Design review of a minibinder against Abitram

The target is the protein Abitram from Diptera, or possibly one domain of it.

Target sequence: MKTKSSEELSQFYYTPDLSSFVRDVRIPDITEEYDPVKSYPSVVDRFYTRYYFVRPEKKDEDHMVLVHSNRICLIGLSPKHVALQKGIASVTYDIGNYDRSKNQVSGKAKKGGMQLQPGTALALVKCIDGSEYKVVSSITGRLIEVNSRIVENPKMMESEGEGYVAIVLPRLDKVETIKASLMTEEQYNEFINQELDQ

Starting binder sequence: MSDLRELVKYLHPYAARQVIYALKAFAKRQGDTPAGKEAKEIAEELEKDPFSKEPPPDPEDPLVPLFARQGYKAAKKILKELKEKYS

Here is the predicted structure of the unmutated complex.
């Protein structure tokens, strides 16, 4: 296991002190039952619930919203997005009147990030054939960070987990409303199947 | 004691797993006390919940520390309530 910085270790080992309640008894790590020989679902299948943001006027430009249990959301493209079919040549967070890369560079603090609405543009994806597609927040929340790695390696966007475009943090009391505004994976699969049957 | 079912609704399954481990450790440390017995009963009830059927957390998931922190916070709250109830 590689050496981690003091800050990285602090994030992993940050816990309320339980020593006043439990002394001389080991509390197992939550990963202890993980068996690397077994076949488990993918990281996304294990830790996220897939939701989809579908706009009737933006055919084939669906977004995926991966909702983590701690309410952190990863925004990305649906696997069915036309840009993934065409092949993505570049991604920029500088989208005309807004430059999300400056927001990320100039002082993107976890607190105080930009407030987003579902239609707020985050990035511009340019495909190999020259076509361009805006990536939108899909949900109401605060922009925590953008994924600078996809700027350096756009092919990474083919990965539903690591290819995310942005991390957005909704208010805790709005999470259920946000989920209700999106299609579940079952609804989305049925929606796609109906379109194929047309 | 807080509504245990309500607490479980807001915890990710891996955070709930941490609560179970903490309750069992507390029960073992307590032995045959009323607080230890109740902690054991709560842990056993939580293990019956469908979340216990989730695969174990992947050590390489960068969000595992966040789940662990959430679980430790919840465990501390429950253990405080148990301690106060039987003090």
């Amino acid at each position: 296991m590689k050496t981690k910085s003091s800050e990285e270790l602090s994030q992993f080992y940050y816990t309320p002190d339980l020593s006043s309640f439990v002394r001389d008894v080991r509390i197992p790590d939550i990963t202890e039952e993980y068996d690397p020989v077994k076949s488990y679902p993918s990281v996304v299948d294990r830790f996220y619930t897939r939701y989809y943001f579908v706009r009737p006027e933006k055919k084939d430009e669906d977004h995926m919203v991966l909702v983590h249990s701690n309410r952190i959301c990863l925004i990305g493209l649906s696997p069915k997005h036309v840009a993934l079919q065409k092949g993505i040549a570049s991604v920029t967070y500088d989208i005309g009147n807004y430059d999300r890369s400056k927001n990320q560079v100039s002082g993107k603090a976890k607190k105080g990030g930009m407030q987003l609405q579902p239609g707020t543009a985050l990035a511009l994806v340019k495909c190999i054939d020259g076509s361009e597609y805006k990536v939108v927040s899909s949900i109401t929340g605060r922009l925590i960070e953008v994924n600078s790695r996809i700027v350096e390696n756009p092919k990474m966007m083919e990965s539903e987990g690591e290819g995310y475009v942005a991390i957005v943090l909704p208010r805790l009391d709005k999470v259920e409303t946000i989920k209700a505004s999106l299609m579940t994976e079952e609804q989305y699969n049925e929606f796609i199947n109906q379109e194929l049957d047309q | 004691m807080s509504d245990l079912r309500e607490l479980v609704k807001y915890l990710h399954p891996y955070a709930a797993r941490q609560v179970i481990y903490a309750l069992k450790a507390f029960a073992k440390r307590q032995g045959d006390t009323p607080a230890g017995k109740e902690a054991k009963e709560i842990a056993e009830e939580l293990e019956k919940d469908p979340f216990s059927k989730e695969p174990p957390p992947d050590p390489e998931d960068p969000l595992v520390p966040l789940f662990a922190r959430q679980g430790y916070k919840a465990a501390k709250k429950i253990l405080k309530e148990l301690k106060e109830k039987y003090s």

Every structure and outcome here is a computed prediction, and none has been checked by experiment.

1. D58Q and D61Y are made on the starting binder, which serves as the template until a variant improves on it. Both aspartates sit in a binder loop, Asp58 against target Tyr34 and Asp61 against target Val43. Predicted affinity falls, and the template is kept. The variant has no reliably modelled placement on the target. The loop may need small or acidic side chains here, but neither mutation can be singled out.

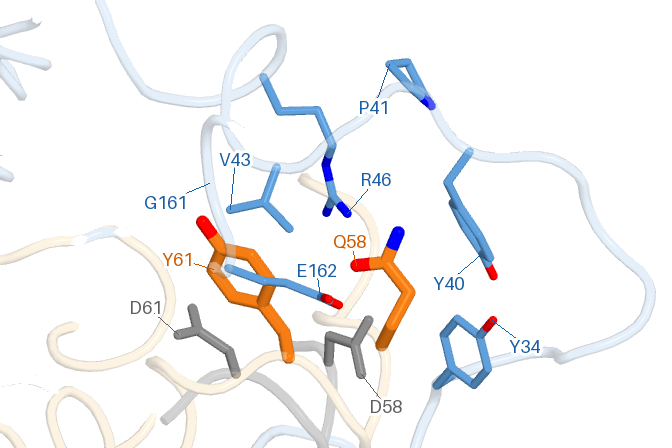
D58Q and D61Y, with old side chains in gray, new ones in orange, and target residues including Tyr34, Val43 and Arg46 in blue. Each close-up shows one of several predicted models, with close polar atoms joined by dashes; the discussion ignores those that don't recur across predictions.

2. Y14F removes the hydroxyl from binder Tyr14, which lies in helix 2 against target Phe47. The result is a fall in predicted affinity, and the tyrosine stays. The binding mode becomes uncertain. Since phenylalanine keeps the ring, the hydroxyl probably matters, although the template's contacts show no hydrogen bond from it to the target.

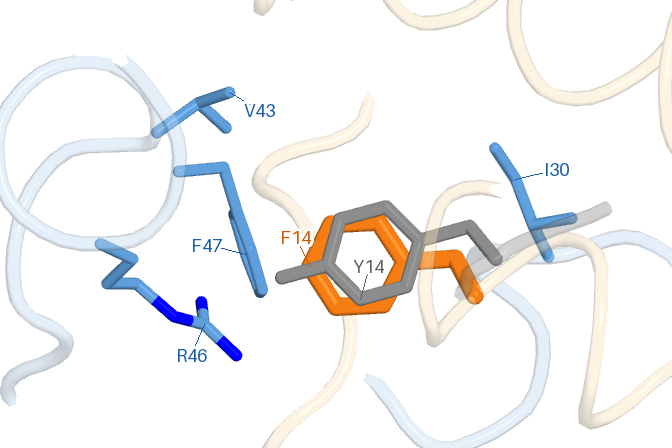
Y14F beside target Ile30, Val43, Arg46 and Phe47.

3. F26L replaces binder Phe26, a helix 2 residue that rests on target Phe21. Predicted affinity falls, so the mutation is dropped. No dependable complex emerges to inspect. A smaller, branched leucine may cover the target's aromatic ring less well than another ring does.

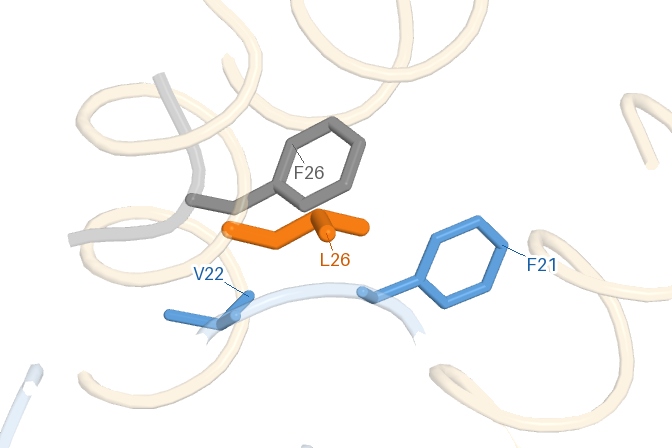
F26L with target Phe21 and Val22.

4. K80R changes binder Lys80, which reaches target Phe21 from helix 4. With arginine, predicted affinity falls, and the template stands. The variant cannot be placed with confidence. The charge is unchanged, which suggests that the shape of lysine suits this site better than a broad guanidinium group.

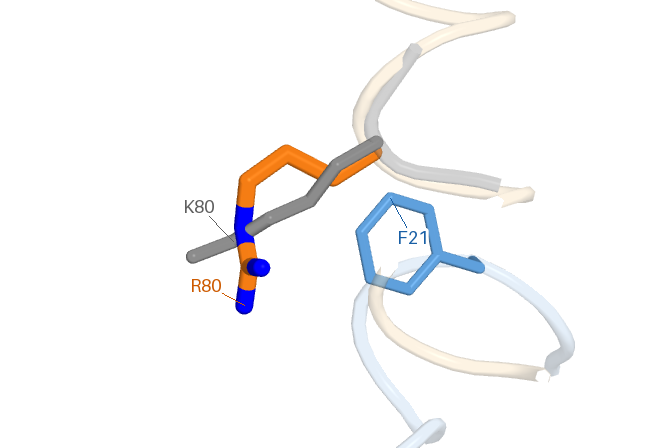
K80R near target Phe21, with the variant overlaid on the template's pose.

5. R29K alters binder Arg29 in helix 2, which touches target Arg23 and Val25 and hydrogen bonds to the Arg23 backbone, bringing like charges close together. Predicted affinity is essentially unchanged, and the template keeps its arginine. The binder shifts, and its Lys29 meets target Asp24 and bonds to that backbone instead. Binder Phe51 gains target Phe47 and binder Lys76 gains target Val22, while binder Tyr72 leaves target Leu18. These exchanges appear to cancel out.

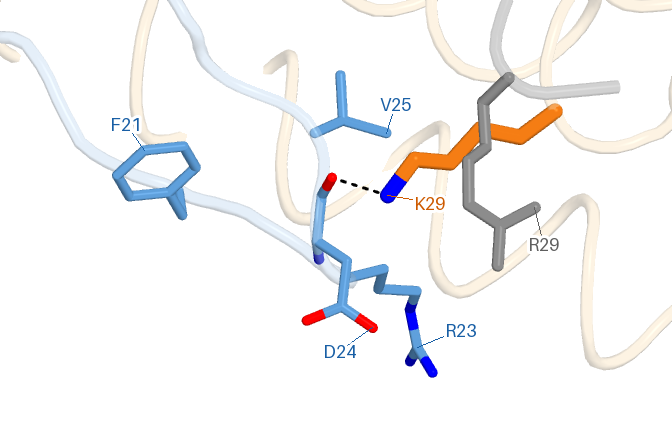
R29K alongside target Phe21, Arg23, Asp24 and Val25.

6. R17H and L79I come together. Binder Arg17, in helix 2, lies on target Ile30 and forms a salt bridge with Glu33; binder Leu79, in helix 4, touches target Phe21. Predicted affinity falls, and neither mutation is kept. The modelled arrangement is too uncertain to give new contacts. Histidine, short and mostly neutral, is unlikely to maintain the salt bridge, but the different branching of isoleucine could also contribute.

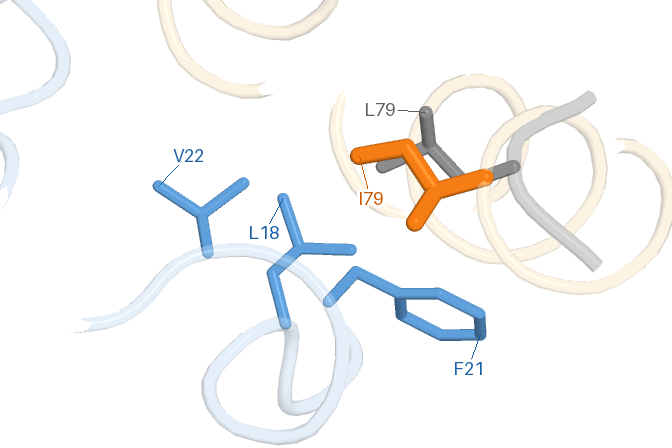
L79I near target Leu18, Phe21 and Val22, with the variant overlaid on the template's pose.

7. H12F puts phenylalanine in place of binder His12, a loop residue touching target Phe47. Predicted affinity holds about level, leaving the template as it is. In a shifted pose, the new ring meets target Ile72 and Ile167, and binder Tyr10, Leu11 and Pro13 reach target Leu169, Asn70 and His68, respectively. Meanwhile, binder Arg29, Pro56 and Leu63 lose target Val25, Tyr40 and Tyr48. The new hydrophobic contacts seem only to repay what the shift costs.

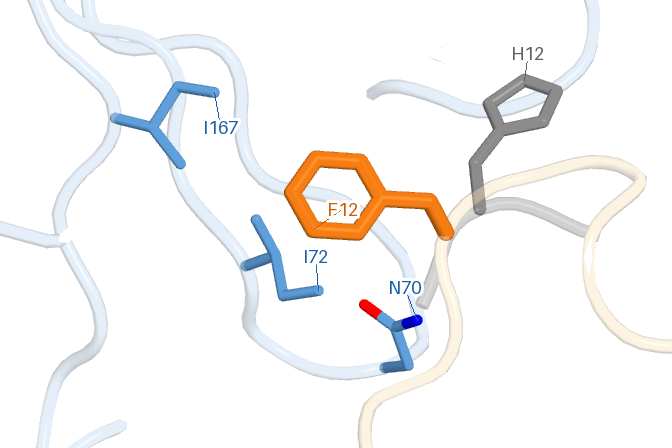
H12F with target Asn70, Ile72 and Ile167, with the template overlaid on the variant's pose.

8. Q18K changes binder Gln18, which sits in helix 2 against target Ile30. Predicted affinity rises sharply, and this variant becomes the template. Lys18 retains that contact, extends to target Ile27 and hydrogen bonds to the backbone of target Pro28. Elsewhere, binder Tyr14 gains target Arg46, binder Glu54 meets target Phe47, and binder Asp58 hydrogen bonds to target Tyr34. Lysine probably suits this target loop because its hydrocarbon stem can lie along the isoleucines while its amine reaches a backbone carbonyl.

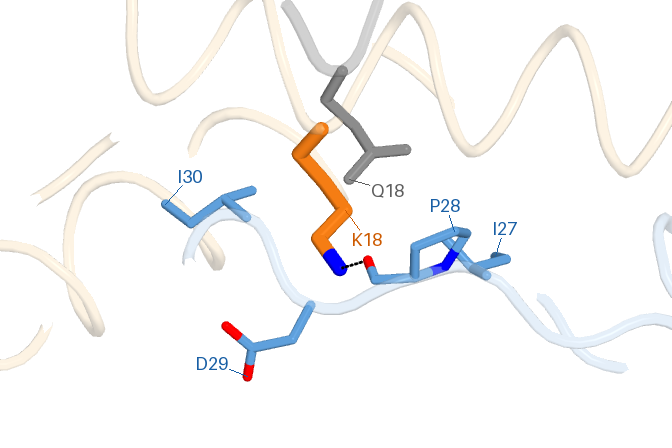
Q18K beside target Ile27, Pro28, Asp29 and Ile30.

9. R17I replaces binder Arg17, the helix 2 residue that touches target Ile30 and pairs with target Glu33. A large fall in predicted affinity follows, and arginine is retained. Ile17 still touches Ile30, but the salt bridge is gone. Binder Pro13 and Tyr14 gain hydrophobic contacts, while binder Asp58 and Glu60 lose target Val43 and Glu162. The likely lesson is that nonpolar contact cannot replace the charge pair, which also fits the variant carrying R17H.

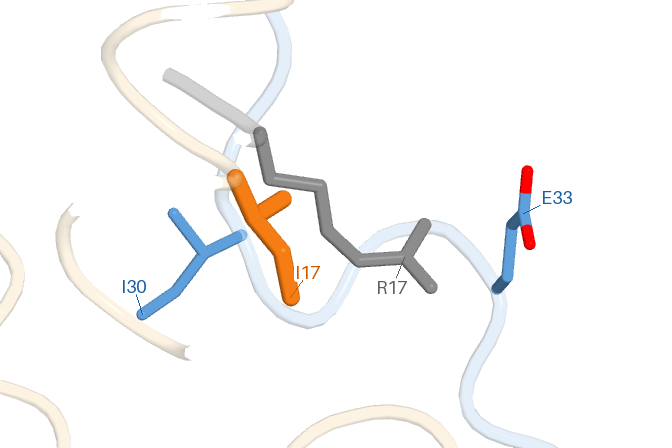
R17I with target Ile30 and Glu33.

10. A16K and Q70E add opposite charges to the binder. Ala16, in helix 2, has no consistent target partner, and Gln70, in helix 4, only grazes target Gln11. Predicted affinity falls steeply, and both are discarded. Lys16 likewise finds no lasting partner, while Glu70 forms a salt bridge with target Lys110. However, binder Tyr14 loses target Arg46, binder Lys73 loses target Pro16, and binder Arg69 no longer bonds to the backbone of target Phe12. Those losses may outweigh the new bridge, and either mutation could be responsible.

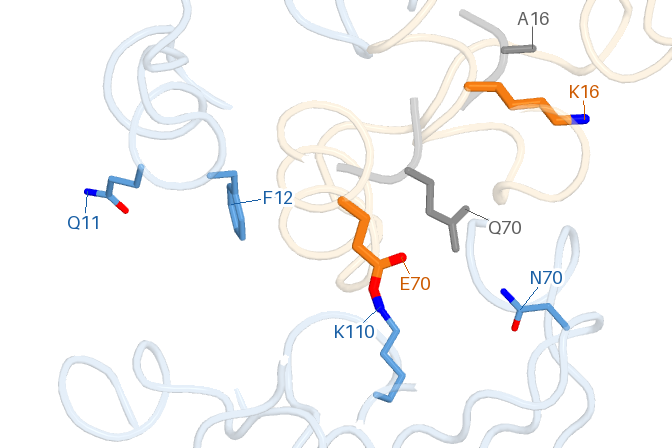
Q70E and A16K, shown with target Gln11, Phe12, Asn70 and Lys110.

11. K73Y and K80A remove lysines from binder helix 4. Lys73 hydrogen bonds to target Ser10 and touches Pro16, while Lys80 lies against target Phe21. Predicted affinity falls, so the template is unchanged. Tyr73 rests on target Gln11, and Ala80 hardly reaches Phe21. Binder Leu66 gains target Ile72 and binder Arg69 pairs with target Glu145, but binder Tyr14 loses target Arg46 and binder Asp61 loses its hydrogen bond to target Tyr48. Both lysines may be useful, though this variant cannot separate their effects.

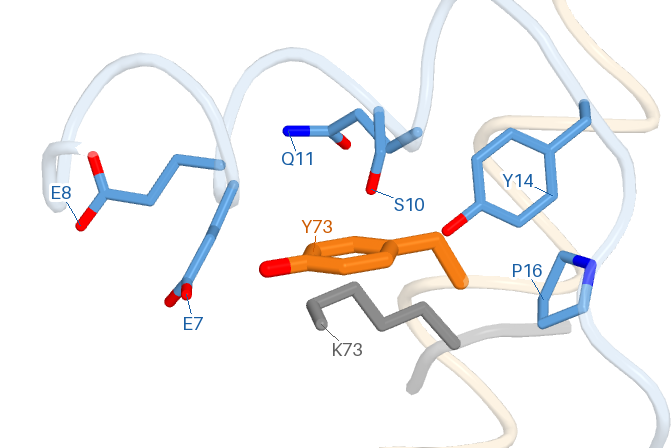
K73Y among target residues including Ser10, Gln11 and Pro16.

12. D61N and L79M alter the binder's loop and helix 4. Asp61 touches target Val43 and hydrogen bonds to Tyr48, and Leu79 sits on target Phe21. The pair brings a large fall in predicted affinity and is set aside. There is no trustworthy pose from which to read contacts. Asparagine may accept the tyrosine's hydrogen bond less well, or flexible methionine may fit Phe21 poorly; neither position is changed alone.

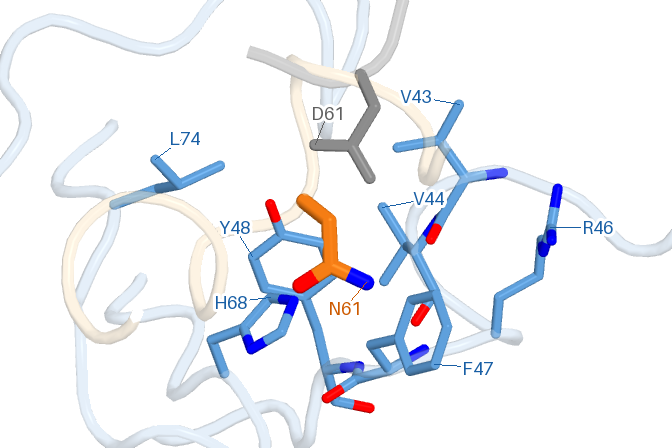
D61N near target Val43, Tyr48 and His68, with the variant overlaid on the template's pose.

13. K80A, now alone, shortens the binder's helix 4 lysine that contacts target Phe21. Predicted affinity falls, and Lys80 remains. Alanine still touches the ring, but binder Glu54 loses target Phe47. Taken with K80R, this suggests that a long, slender lysine fits here better than either a short side chain or a bulkier cation, although the local contacts do not settle why.

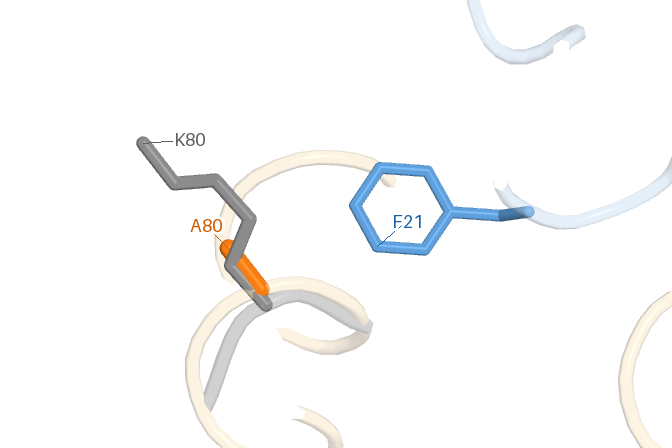
K80A next to target Phe21.

14. Y14F and L63F each introduce a phenylalanine. Binder Tyr14, in helix 2, now touches target Arg46 and Phe47, while binder Leu63, in helix 4, nestles among target Tyr48, His68, Ile72 and Ile167. Predicted affinity falls a long way, and neither is adopted. The complex is not modelled reliably. Y14F was already unfavorable on the earlier template, and a ring at position 63 may also crowd its pocket, but that effect is not isolated.

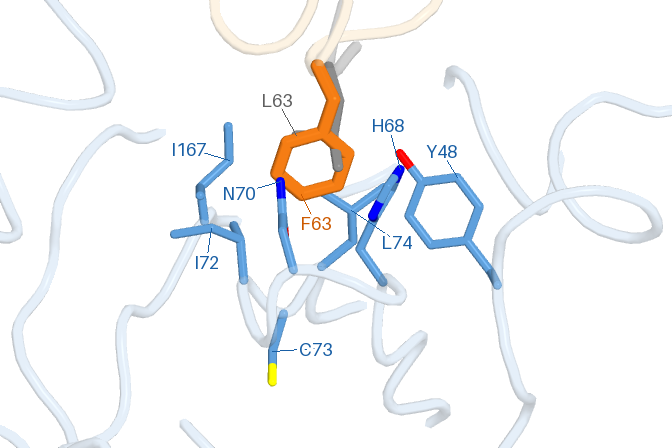
L63F among target residues including Tyr48, His68, Ile72 and Ile167.

15. K73Y by itself replaces the binder's helix 4 lysine that bonds to target Ser10 and touches Pro16. Here predicted affinity falls, and the lysine is kept. Tyr73 hydrogen bonds to target Glu7 and lies against it and Gln11, while binder Leu66 gains target Ile72. These contacts apparently do not make up for the original ones. Lysine's positive charge may also suit the acidic stretch around target Glu7 and Glu8.

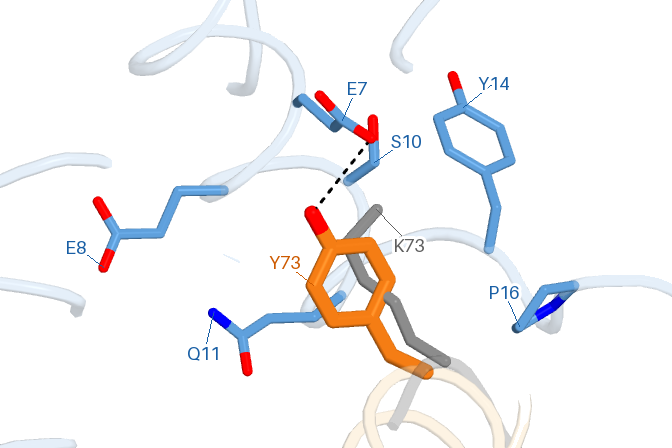
K73Y with target Glu7, Glu8, Ser10, Gln11 and Pro16.

16. E60R and F67L are made together. Binder Glu60, in the loop, touches target Glu162, placing negative charges side by side; binder Phe67, in helix 4, lies on target His68 and Asn70. Predicted affinity rises greatly, and both mutations enter the template. Arg60 stays against Glu162 and hydrogen bonds to target Tyr34, while Leu67 only brushes His68 and Asn70. Binder Asp61 gains packing against target Tyr48, and binder Lys73 loses target Pro16. Relief of charge repulsion is a plausible reason, although no salt bridge to Glu162 appears and the smaller residue at position 67 may also help the binder settle.

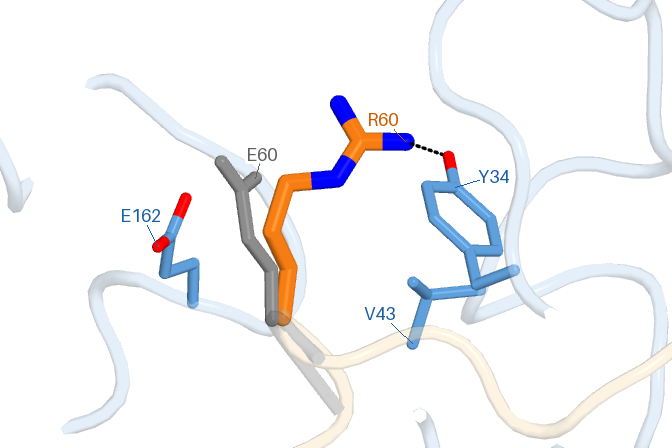
E60R with target Tyr34, Val43 and Glu162.

The best design carries Q18K, E60R and F67L. Its predicted affinity is far above that of the starting binder, and its interface is modelled with confidence.

Final binder sequence: MSDLRELVKYLHPYAARKVIYALKAFAKRQGDTPAGKEAKEIAEELEKDPFSKEPPPDPRDPLVPLLARQGYKAAKKILKELKEKYS

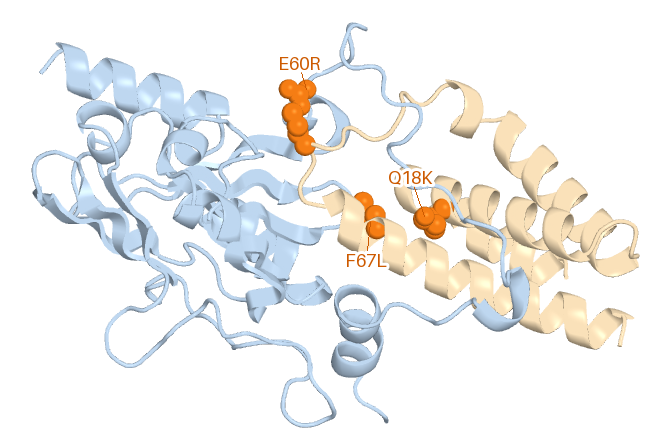
The final complex, with the target in pale blue, the binder in pale orange and the side chains that differ from the start as orange spheres.

The predictions favor a binder whose helix 2 meets the target loop from Ile27 to Glu33 with long, positively charged side chains. Lysine at position 18 combines hydrophobic contact with a backbone hydrogen bond and is the only gain traced to a single mutation. Arginine at 17 supplies the salt bridge to target Glu33. Nearby, binder position 14 does better with tyrosine than phenylalanine against target Arg46 and Phe47.

Around target Phe21, the predictions favor keeping binder Phe26 and Lys80, and less certainly Leu79. Lysine is also preferred to tyrosine at binder position 73. Evidence from paired mutations supports an arginine at 60 facing target Glu162 and Tyr34, aspartates at 58 and 61 bonding to target Tyr34 and Tyr48, and leucines at 63 and 67 near target His68.

The predictions argue against removing the charge at binder position 17, trimming the side chains around target Phe21 and, more tentatively, placing an acid beside target Glu162. Conservative substitutions are not automatically safe, and a new salt bridge or hydrophobic contact may bring no predicted gain when established contacts are lost along with it.